# Fitting a nanobody to a DUF2007 domain

The binder covers a mostly helical surface of a DUF2007 domain-containing protein from Alphaproteobacteria, where hydrophobic side chains mix with polar and charged ones.

Target sequence: MKELIRTNDAVLLSFAESLMKDAGIPCLIADRDMSILEGSLGLLPRRFLVADDDADRARRILIDAGLEKELRQ

Starting nanobody: DVQLVESGGGLVQPGGSLRLSCAASGFTSNVIGLGWFRQAPGKEREFIGTIYLKDGIIWYAVSEKGRFTISRDNSKNTLYLQMNSLRPEDTAVYYCARLVRESKYTYKWYWGQGTLVTVSS

Predicted starting complex, target first:
Amino acid sequence: MKELIRTNDAVLLSFAESLMKDAGIPCLIADRDMSILEGSLGLLPRRFLVADDDADRARRILIDAGLEKELRQ
Amino acid sequence: DVQLVESGGGLVQPGGSLRLSCAASGFTSNVIGLGWFRQAPGKEREFIGTIYLKDGIIWYAVSEKGRFTISRDNSKNTLYLQMNSLRPEDTAVYYCARLVRESKYTYKWYWGQGTLVTVSS
């Protein structure tokens, strides 16, 4: 799995997820070990992941959609 | 033919407000988003934010999202950018744009002609 985005912006994650679903690319949004039961918001960023084989296509789509500044290398 | 026509630009004093409009027509099914960009003199074009048409998700790339609001009038197929508390650094040409899915993995922004916003005393 390749991490493409690391952010606390839930709207960004929803937008990226919508773009991946439209393209038929499976993706995963992983939280770090700050569960909702601990009540901490925004302490640890959430991670947007795709399969290694999909990473280049996913990255291109996200860049084309205007999300380049949000991407990790 | 898809057409994007921006309006509402002009001269405004610092602290003022301005609402930009973008009349959109002739959309095909492969238009997946609408958005706003701006380009200040001597700078690269900056993405402001977008609305994804399928689910209405609005995302802002600019950290000043509290001052700028994107909205859409579905009945008139019009995109708006409300700008409040304007500052001289907001001076730019503002572009309405559409995001087109050209193939399964190929996406491209297409911009209108732009409208000039000048924030000055």

All structures and effects here come from computation, not from experiment. Each variant is built on and compared with the working design, the best so far. Mutations are always in the binder, and numbering runs sequentially along each chain.

## Trp109Phe

What does a smaller ring do at CDR3 Trp109, whose contacts are unknown because the starting design has no reliable pose?

Trp109Phe is predicted to weaken binding and is dropped. The pose stays uncertain, offering no explanation.

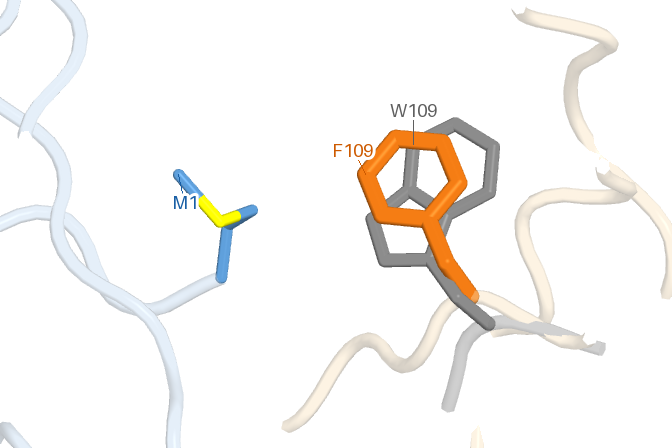
Trp109Phe is shown with target Met1, the old binder overlaid on the new pose (old side chain gray, new orange, target blue). These views use one predicted model apiece and draw its polar contacts as dashes; a bond that most other predictions lack is treated as absent in the text.

## Tyr52Phe and Tyr107Trp

What if CDR2 Tyr52 loses its hydroxyl and CDR3 Tyr107 becomes tryptophan, neither having known partners?

Predicted binding weakens, so both tyrosines stay. There is still no dependable pose to interpret.

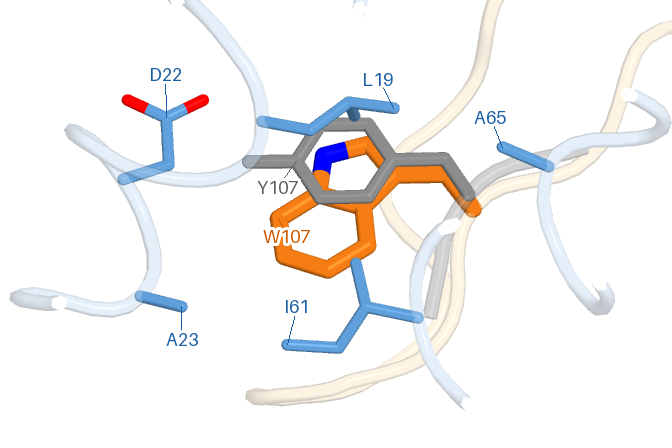
Tyr107Trp appears with target Leu19, Asp22 and Ile61, the old binder overlaid on the new pose.

## Ile32Leu

Does moving a methyl branch matter at CDR1 Ile32, also without defined contacts?

Ile32Leu is predicted to strengthen binding greatly and enters the working design. A credible pose emerges, although Leu32 only grazes target Asp22. The benefit may come from loop shape, since leucine crowds the backbone less.

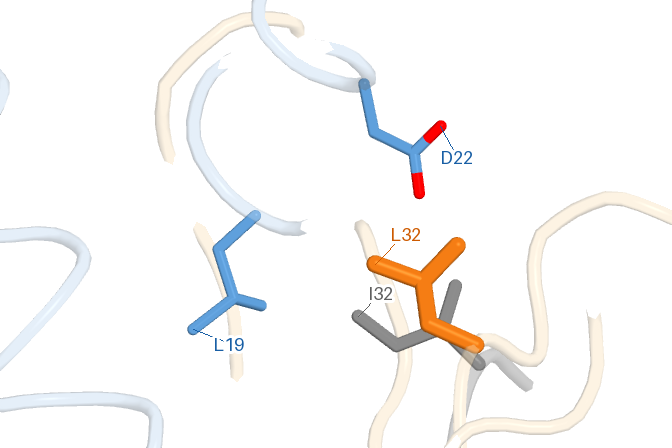
Ile32Leu is drawn with target Leu19 and Asp22.

## Tyr105Ile

CDR3 Tyr105 rests against target Ala23, Ile25, Arg57 and Ile61. How does isoleucine fare there?

Modelled binding is far weaker, and the pose becomes uncertain. Spanning these residues probably takes a broad ring.

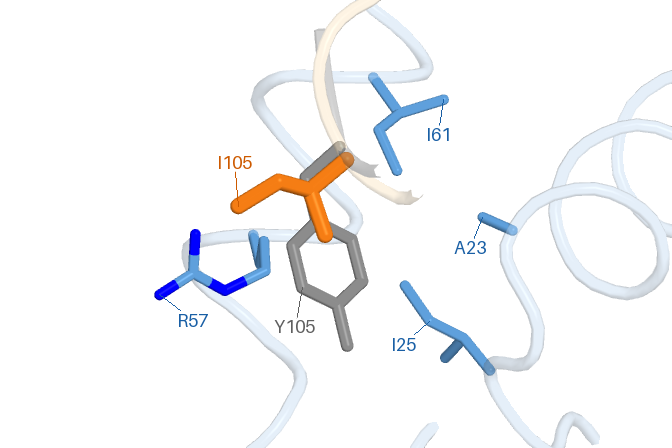
Tyr105Ile appears among target Ala23, Ile25, Arg57 and Ile61.

## Ile57Pro

What does proline do in place of CDR2 Ile57, which lies against target Ser14 and Phe15?

It is predicted to weaken binding. Pro57 meets target Val11 instead, and binder Asp55 loses its hydrogen bond to target Ser18. Target Asp22 trades bonds with binder Tyr52 and Lys54 for new ones with Arg101 and Tyr107. Proline's rigidity may shift CDR2.

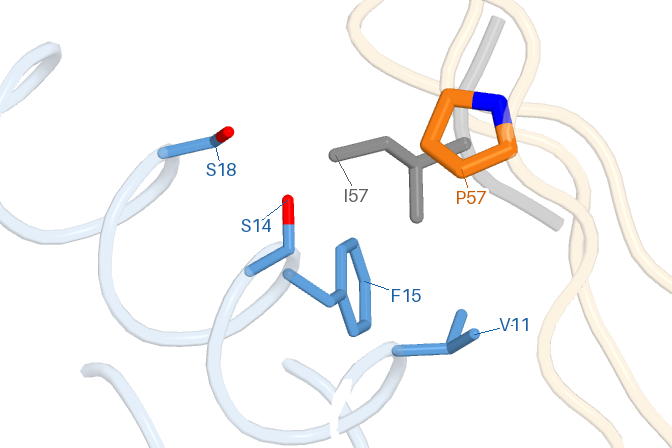
Ile57Pro is shown with target Val11, Ser14, Phe15 and Ser18.

## Trp109Phe with Leu32 present

Binder Trp109 now covers target Ala65 and hydrogen-bonds to the backbone of Asp64 and Ala65. What does phenylalanine do in this setting?

Predicted binding weakens sharply, leaving no trustworthy pose. Phenylalanine lacks the indole NH, which likely helps anchor the loop.

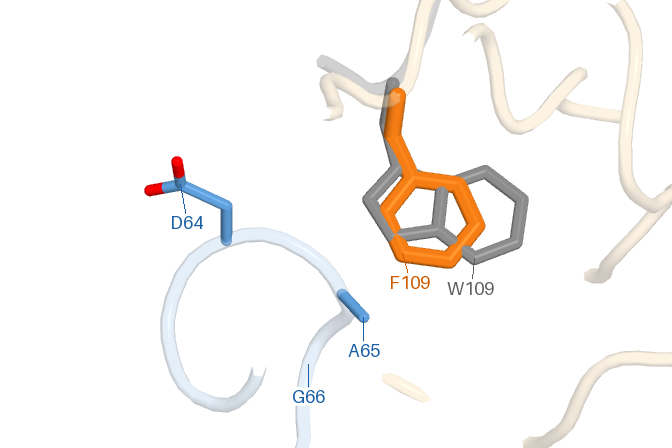
The Trp109Phe variant is overlaid on the earlier pose, with target Asp64, Ala65 and Gly66.

## Lys104Ser

CDR3 Lys104 only brushes target Ala23. What follows from shortening it to serine?

The mutation is expected to weaken binding greatly, and the binder can no longer be placed reliably. So faint a contact does not explain the loss.

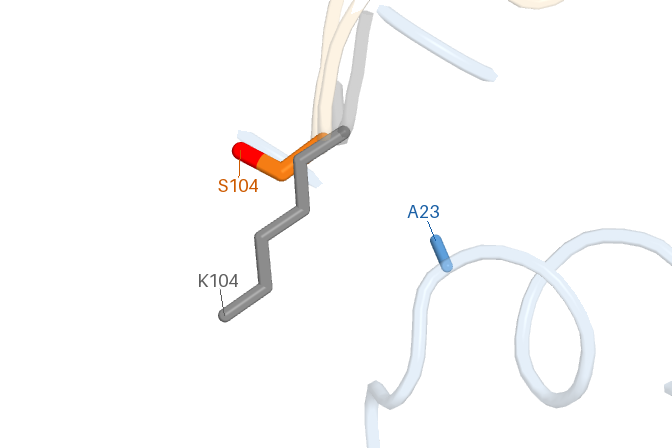
Lys104Ser appears with target Ala23.

## Ile57Val

What happens when binder Ile57, against target Ser14 and Phe15, is trimmed to valine?

Computed binding becomes much weaker, with no settled pose. Isoleucine may fit closely here, though the contacts do not explain why valine costs more than proline.

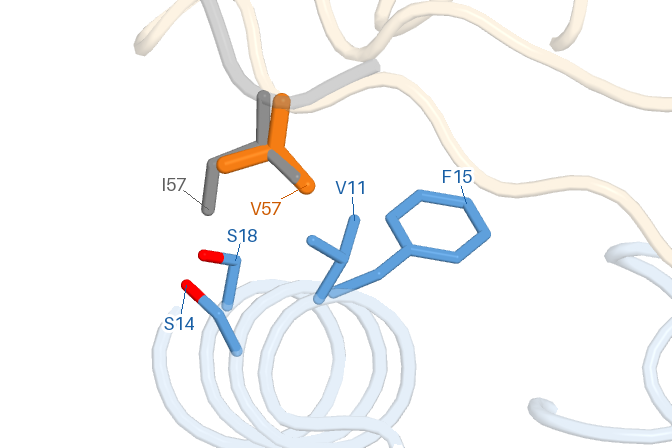
Ile57Val is drawn with target Val11, Ser14, Phe15 and Ser18.

## Arg101Tyr

CDR3 Arg101 hydrogen-bonds to the backbone of target Asp22. How does tyrosine compare?

It is predicted to weaken binding severely, and the pose is unresolved. A flexible, positive side chain plausibly suits this acidic spot better.

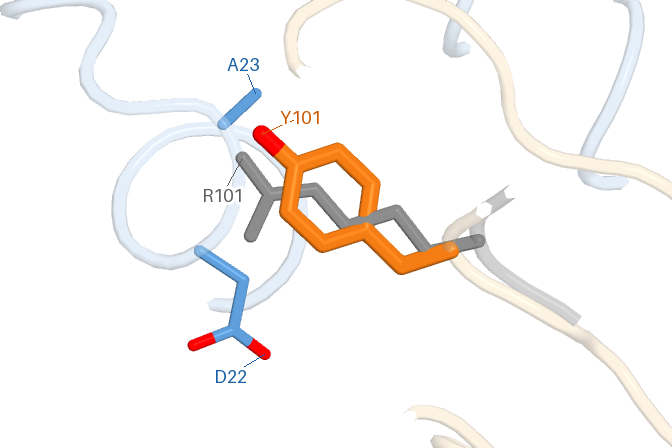
Arg101Tyr is shown with target Asp22 and Ala23.

## Trp59Phe and Tyr107Lys

CDR2 Trp59 hydrogen-bonds to target Asp9 and contacts Val11, Leu12, Phe15, Leu67 and Glu70. Binder Tyr107 touches target Leu19 and Ile61, bonding to the former's backbone. What if they become phenylalanine and lysine, respectively?

Modelled binding weakens greatly, and no clear pose remains. The smaller ring, a charge beside hydrophobic residues, or both could be responsible.

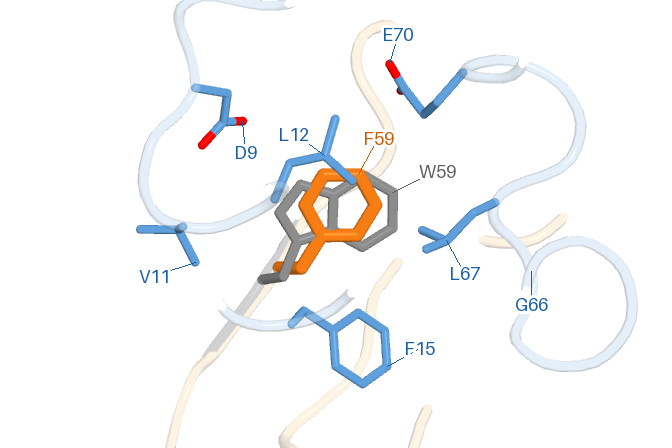
Trp59Phe appears with target Asp9, Val11, Leu12, Phe15 and Leu67.

## Leu34Val and Tyr107Leu

CDR1 Leu34 has no lasting target contact, while binder Tyr107 meets target Leu19 and Ile61. What do valine at 34 and leucine at 107 do?

The pair is predicted to strengthen binding, and both are carried forward. Leu107 nestles against target Ile61 and Asp64, its backbone hydrogen-bonding to Asp64. Target Asp22 gains packing and a salt bridge with binder Arg101, losing its bonds to Tyr52 and Lys54. This rearrangement may underlie the gain, but neither mutation can be credited alone.

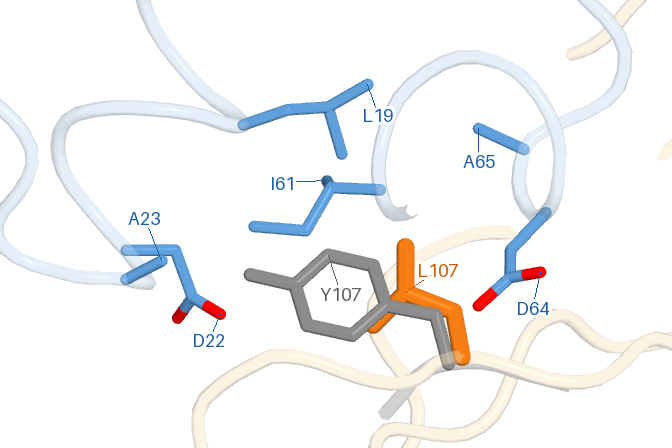
Tyr107Leu is drawn with target Leu19, Asp22, Ile61 and Asp64.

## Tyr105Leu

How does leucine do in place of binder Tyr105, still against target Ala23, Ile25, Arg57 and Ile61?

Much weaker binding is predicted. Leu105 retains only target Arg57, again suggesting that the ring's reach matters.

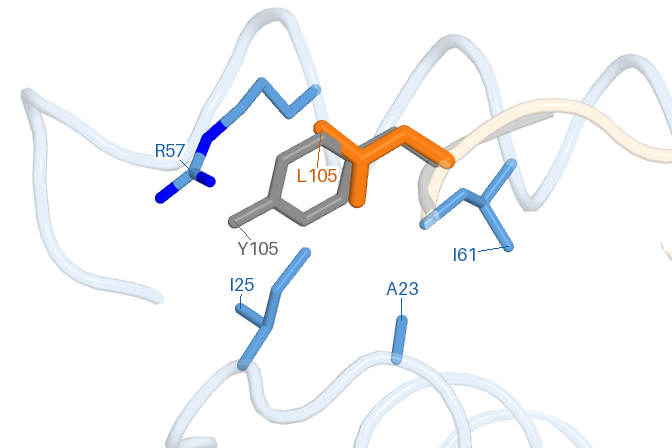
Tyr105Leu appears among target Ala23, Ile25, Arg57 and Ile61.

## Ile57Ser

Binder Ile57 now leans on target Ser14. What does a small, polar serine change?

It weakens predicted binding. Ser57 makes no stable contact, and binder Leu32, Asp55 and Trp59 lose interactions with target Asp22, Ser18 and Phe15, respectively, although binder Lys54 regains its salt bridge. Isoleucine may help seat its neighbours.

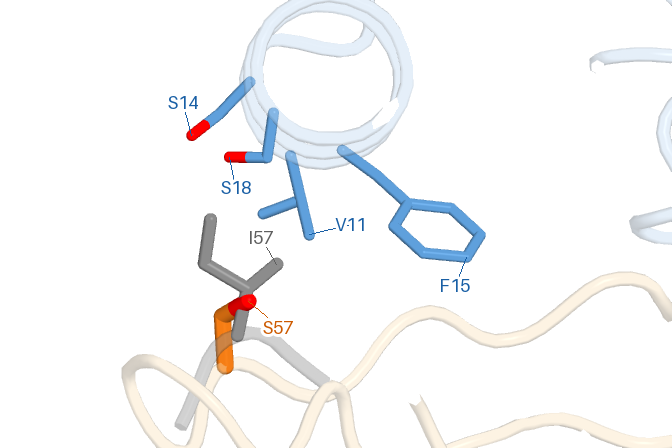
Ile57Ser is shown with target Val11, Ser14, Phe15 and Ser18.

## Lys104Phe

What about phenylalanine at binder Lys104, which skims target Ala23 and Ile61?

Binding is predicted to weaken greatly, even though Phe104 presses against target Ala23. Since serine is also costly, lysine may contribute through its charge or the loop's conformation.

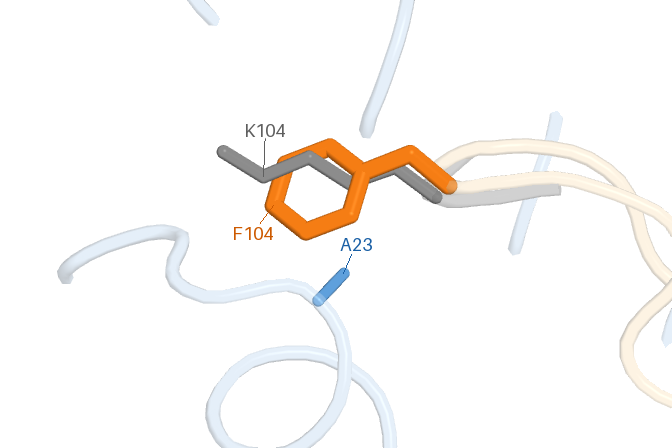
Lys104Phe is drawn with target Ala23.

## Tyr52Met

Binder Tyr52 now sits against target Phe15 and Ser18. What does methionine do there?

Predicted binding strengthens, and Met52 joins the working design. It contacts target Phe15 and Leu19, while binder Arg101 loses its packing against target Asp22. A flexible chain may fit this helix better than a rigid ring.

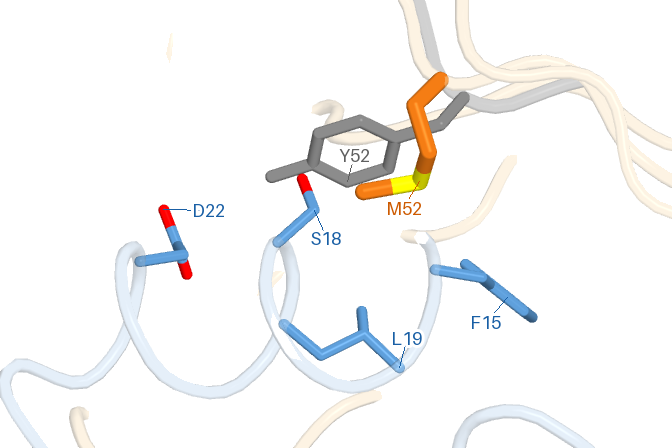
Tyr52Met appears with target Phe15, Ser18, Leu19 and Asp22.

## Thr106Ser

CDR3 Thr106 lightly touches target Arg60 and Asp64. Does removing its methyl group matter?

Modelled binding is about the same, and threonine stays. Ser106 still grazes target Asp64, so the methyl seems to add little.

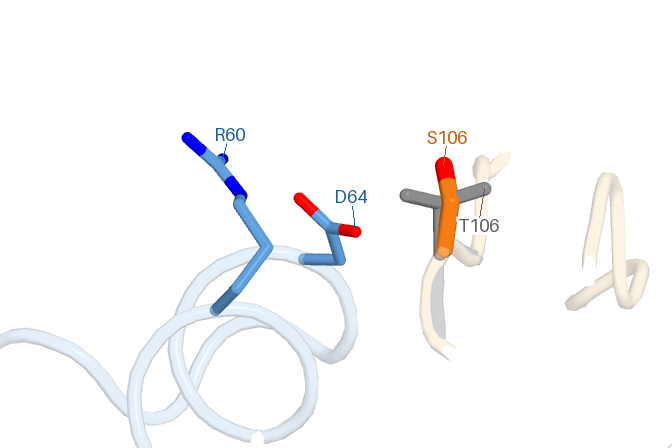
Thr106Ser is shown with target Arg60 and Asp64.

## Leu32His

Binder Leu32 now rests on target Asp22. How does histidine compare?

The mutation is predicted to weaken binding. His32 keeps that contact and adds a hydrogen bond to Asp22, which perhaps fails to repay a cost in desolvation or loop shape.

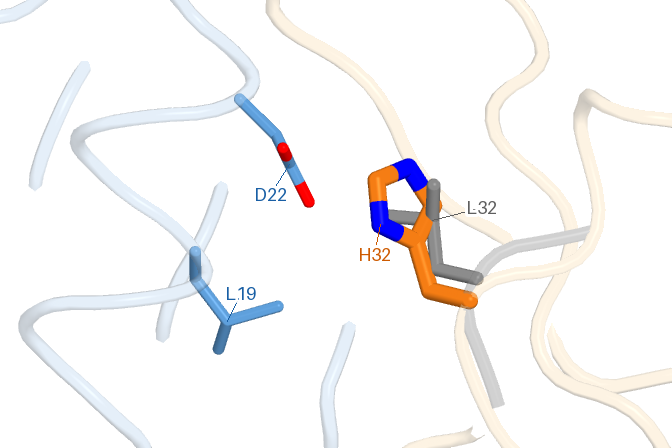
Leu32His is drawn with target Leu19 and Asp22.

## Ile58Val and Trp59Thr

CDR2 Ile58 scarcely reaches target Val11, while binder Trp59 holds target Asp9 and the patch around Phe15. What if they become valine and threonine, respectively?

Computed binding weakens sharply. Val58 has no persistent contact, and Thr59 keeps only target Val11 and Phe15. Binder Phe47, Met52 and Ile57 also lose contacts. Removing the indole is the likelier cause, though it is not tested alone.

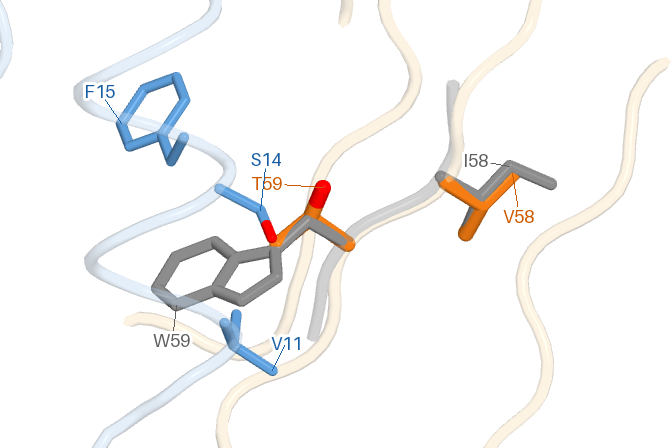
Trp59Thr and Ile58Val appear with target Val11, Ser14 and Phe15, the old binder overlaid on the new pose.

## Met52Gln

What happens when binder Met52, against target Phe15 and Leu19, becomes glutamine?

Predicted binding is essentially unchanged, and methionine stays. Gln52 touches only target Phe15, suggesting that a flexible fit matters more than reaching Leu19.

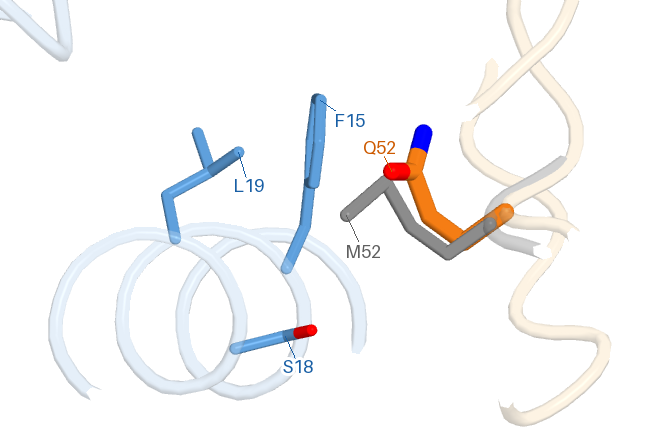
Met52Gln is shown with target Phe15, Ser18 and Leu19.

## Ile32Leu, Leu34Val, Tyr52Met and Tyr107Leu together

The best design carries these four mutations and is predicted to bind far more strongly than the start, with moderate confidence in its modelled interface.

Final sequence: DVQLVESGGGLVQPGGSLRLSCAASGFTSNVLGVGWFRQAPGKEREFIGTIMLKDGIIWYAVSEKGRFTISRDNSKNTLYLQMNSLRPEDTAVYYCARLVRESKYTLKWYWGQGTLVTVSS

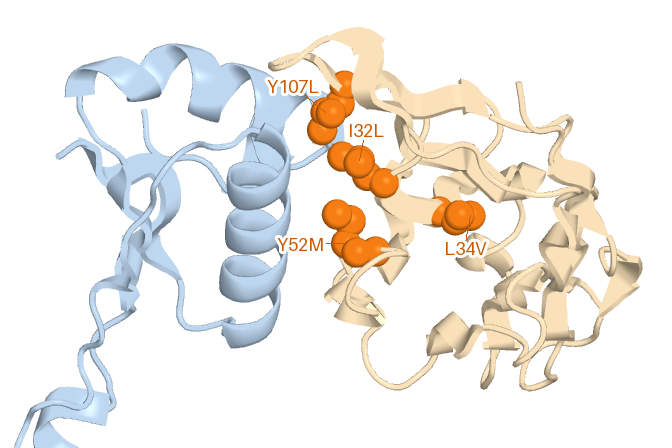
The final complex shows the target in pale blue and the binder in pale orange, with mutated side chains as orange spheres.

What does this target want from a binder?

The predictions favor large aromatics at three binder positions: Trp59 over target Val11, Leu12 and Phe15 with a hydrogen bond to Asp9, Tyr105 across target Ala23, Ile25, Arg57 and Ile61, and Trp109 bonded to the backbone of target Ala65.

Around them, they favor leucine at binder position 32, isoleucine at 57, flexible methionine or glutamine at 52, and Leu107 paired with Val34. Binder Arg101 supplies a salt bridge to target Asp22, and binder Asp55 a hydrogen bond to target Ser18. Binder position 106 accepts threonine or serine.

They argue against shrinking the three aromatics or replacing binder Ile57, Arg101 or even the lightly engaged Lys104. An added contact, as with His32 or Phe104, does not by itself mean stronger predicted binding.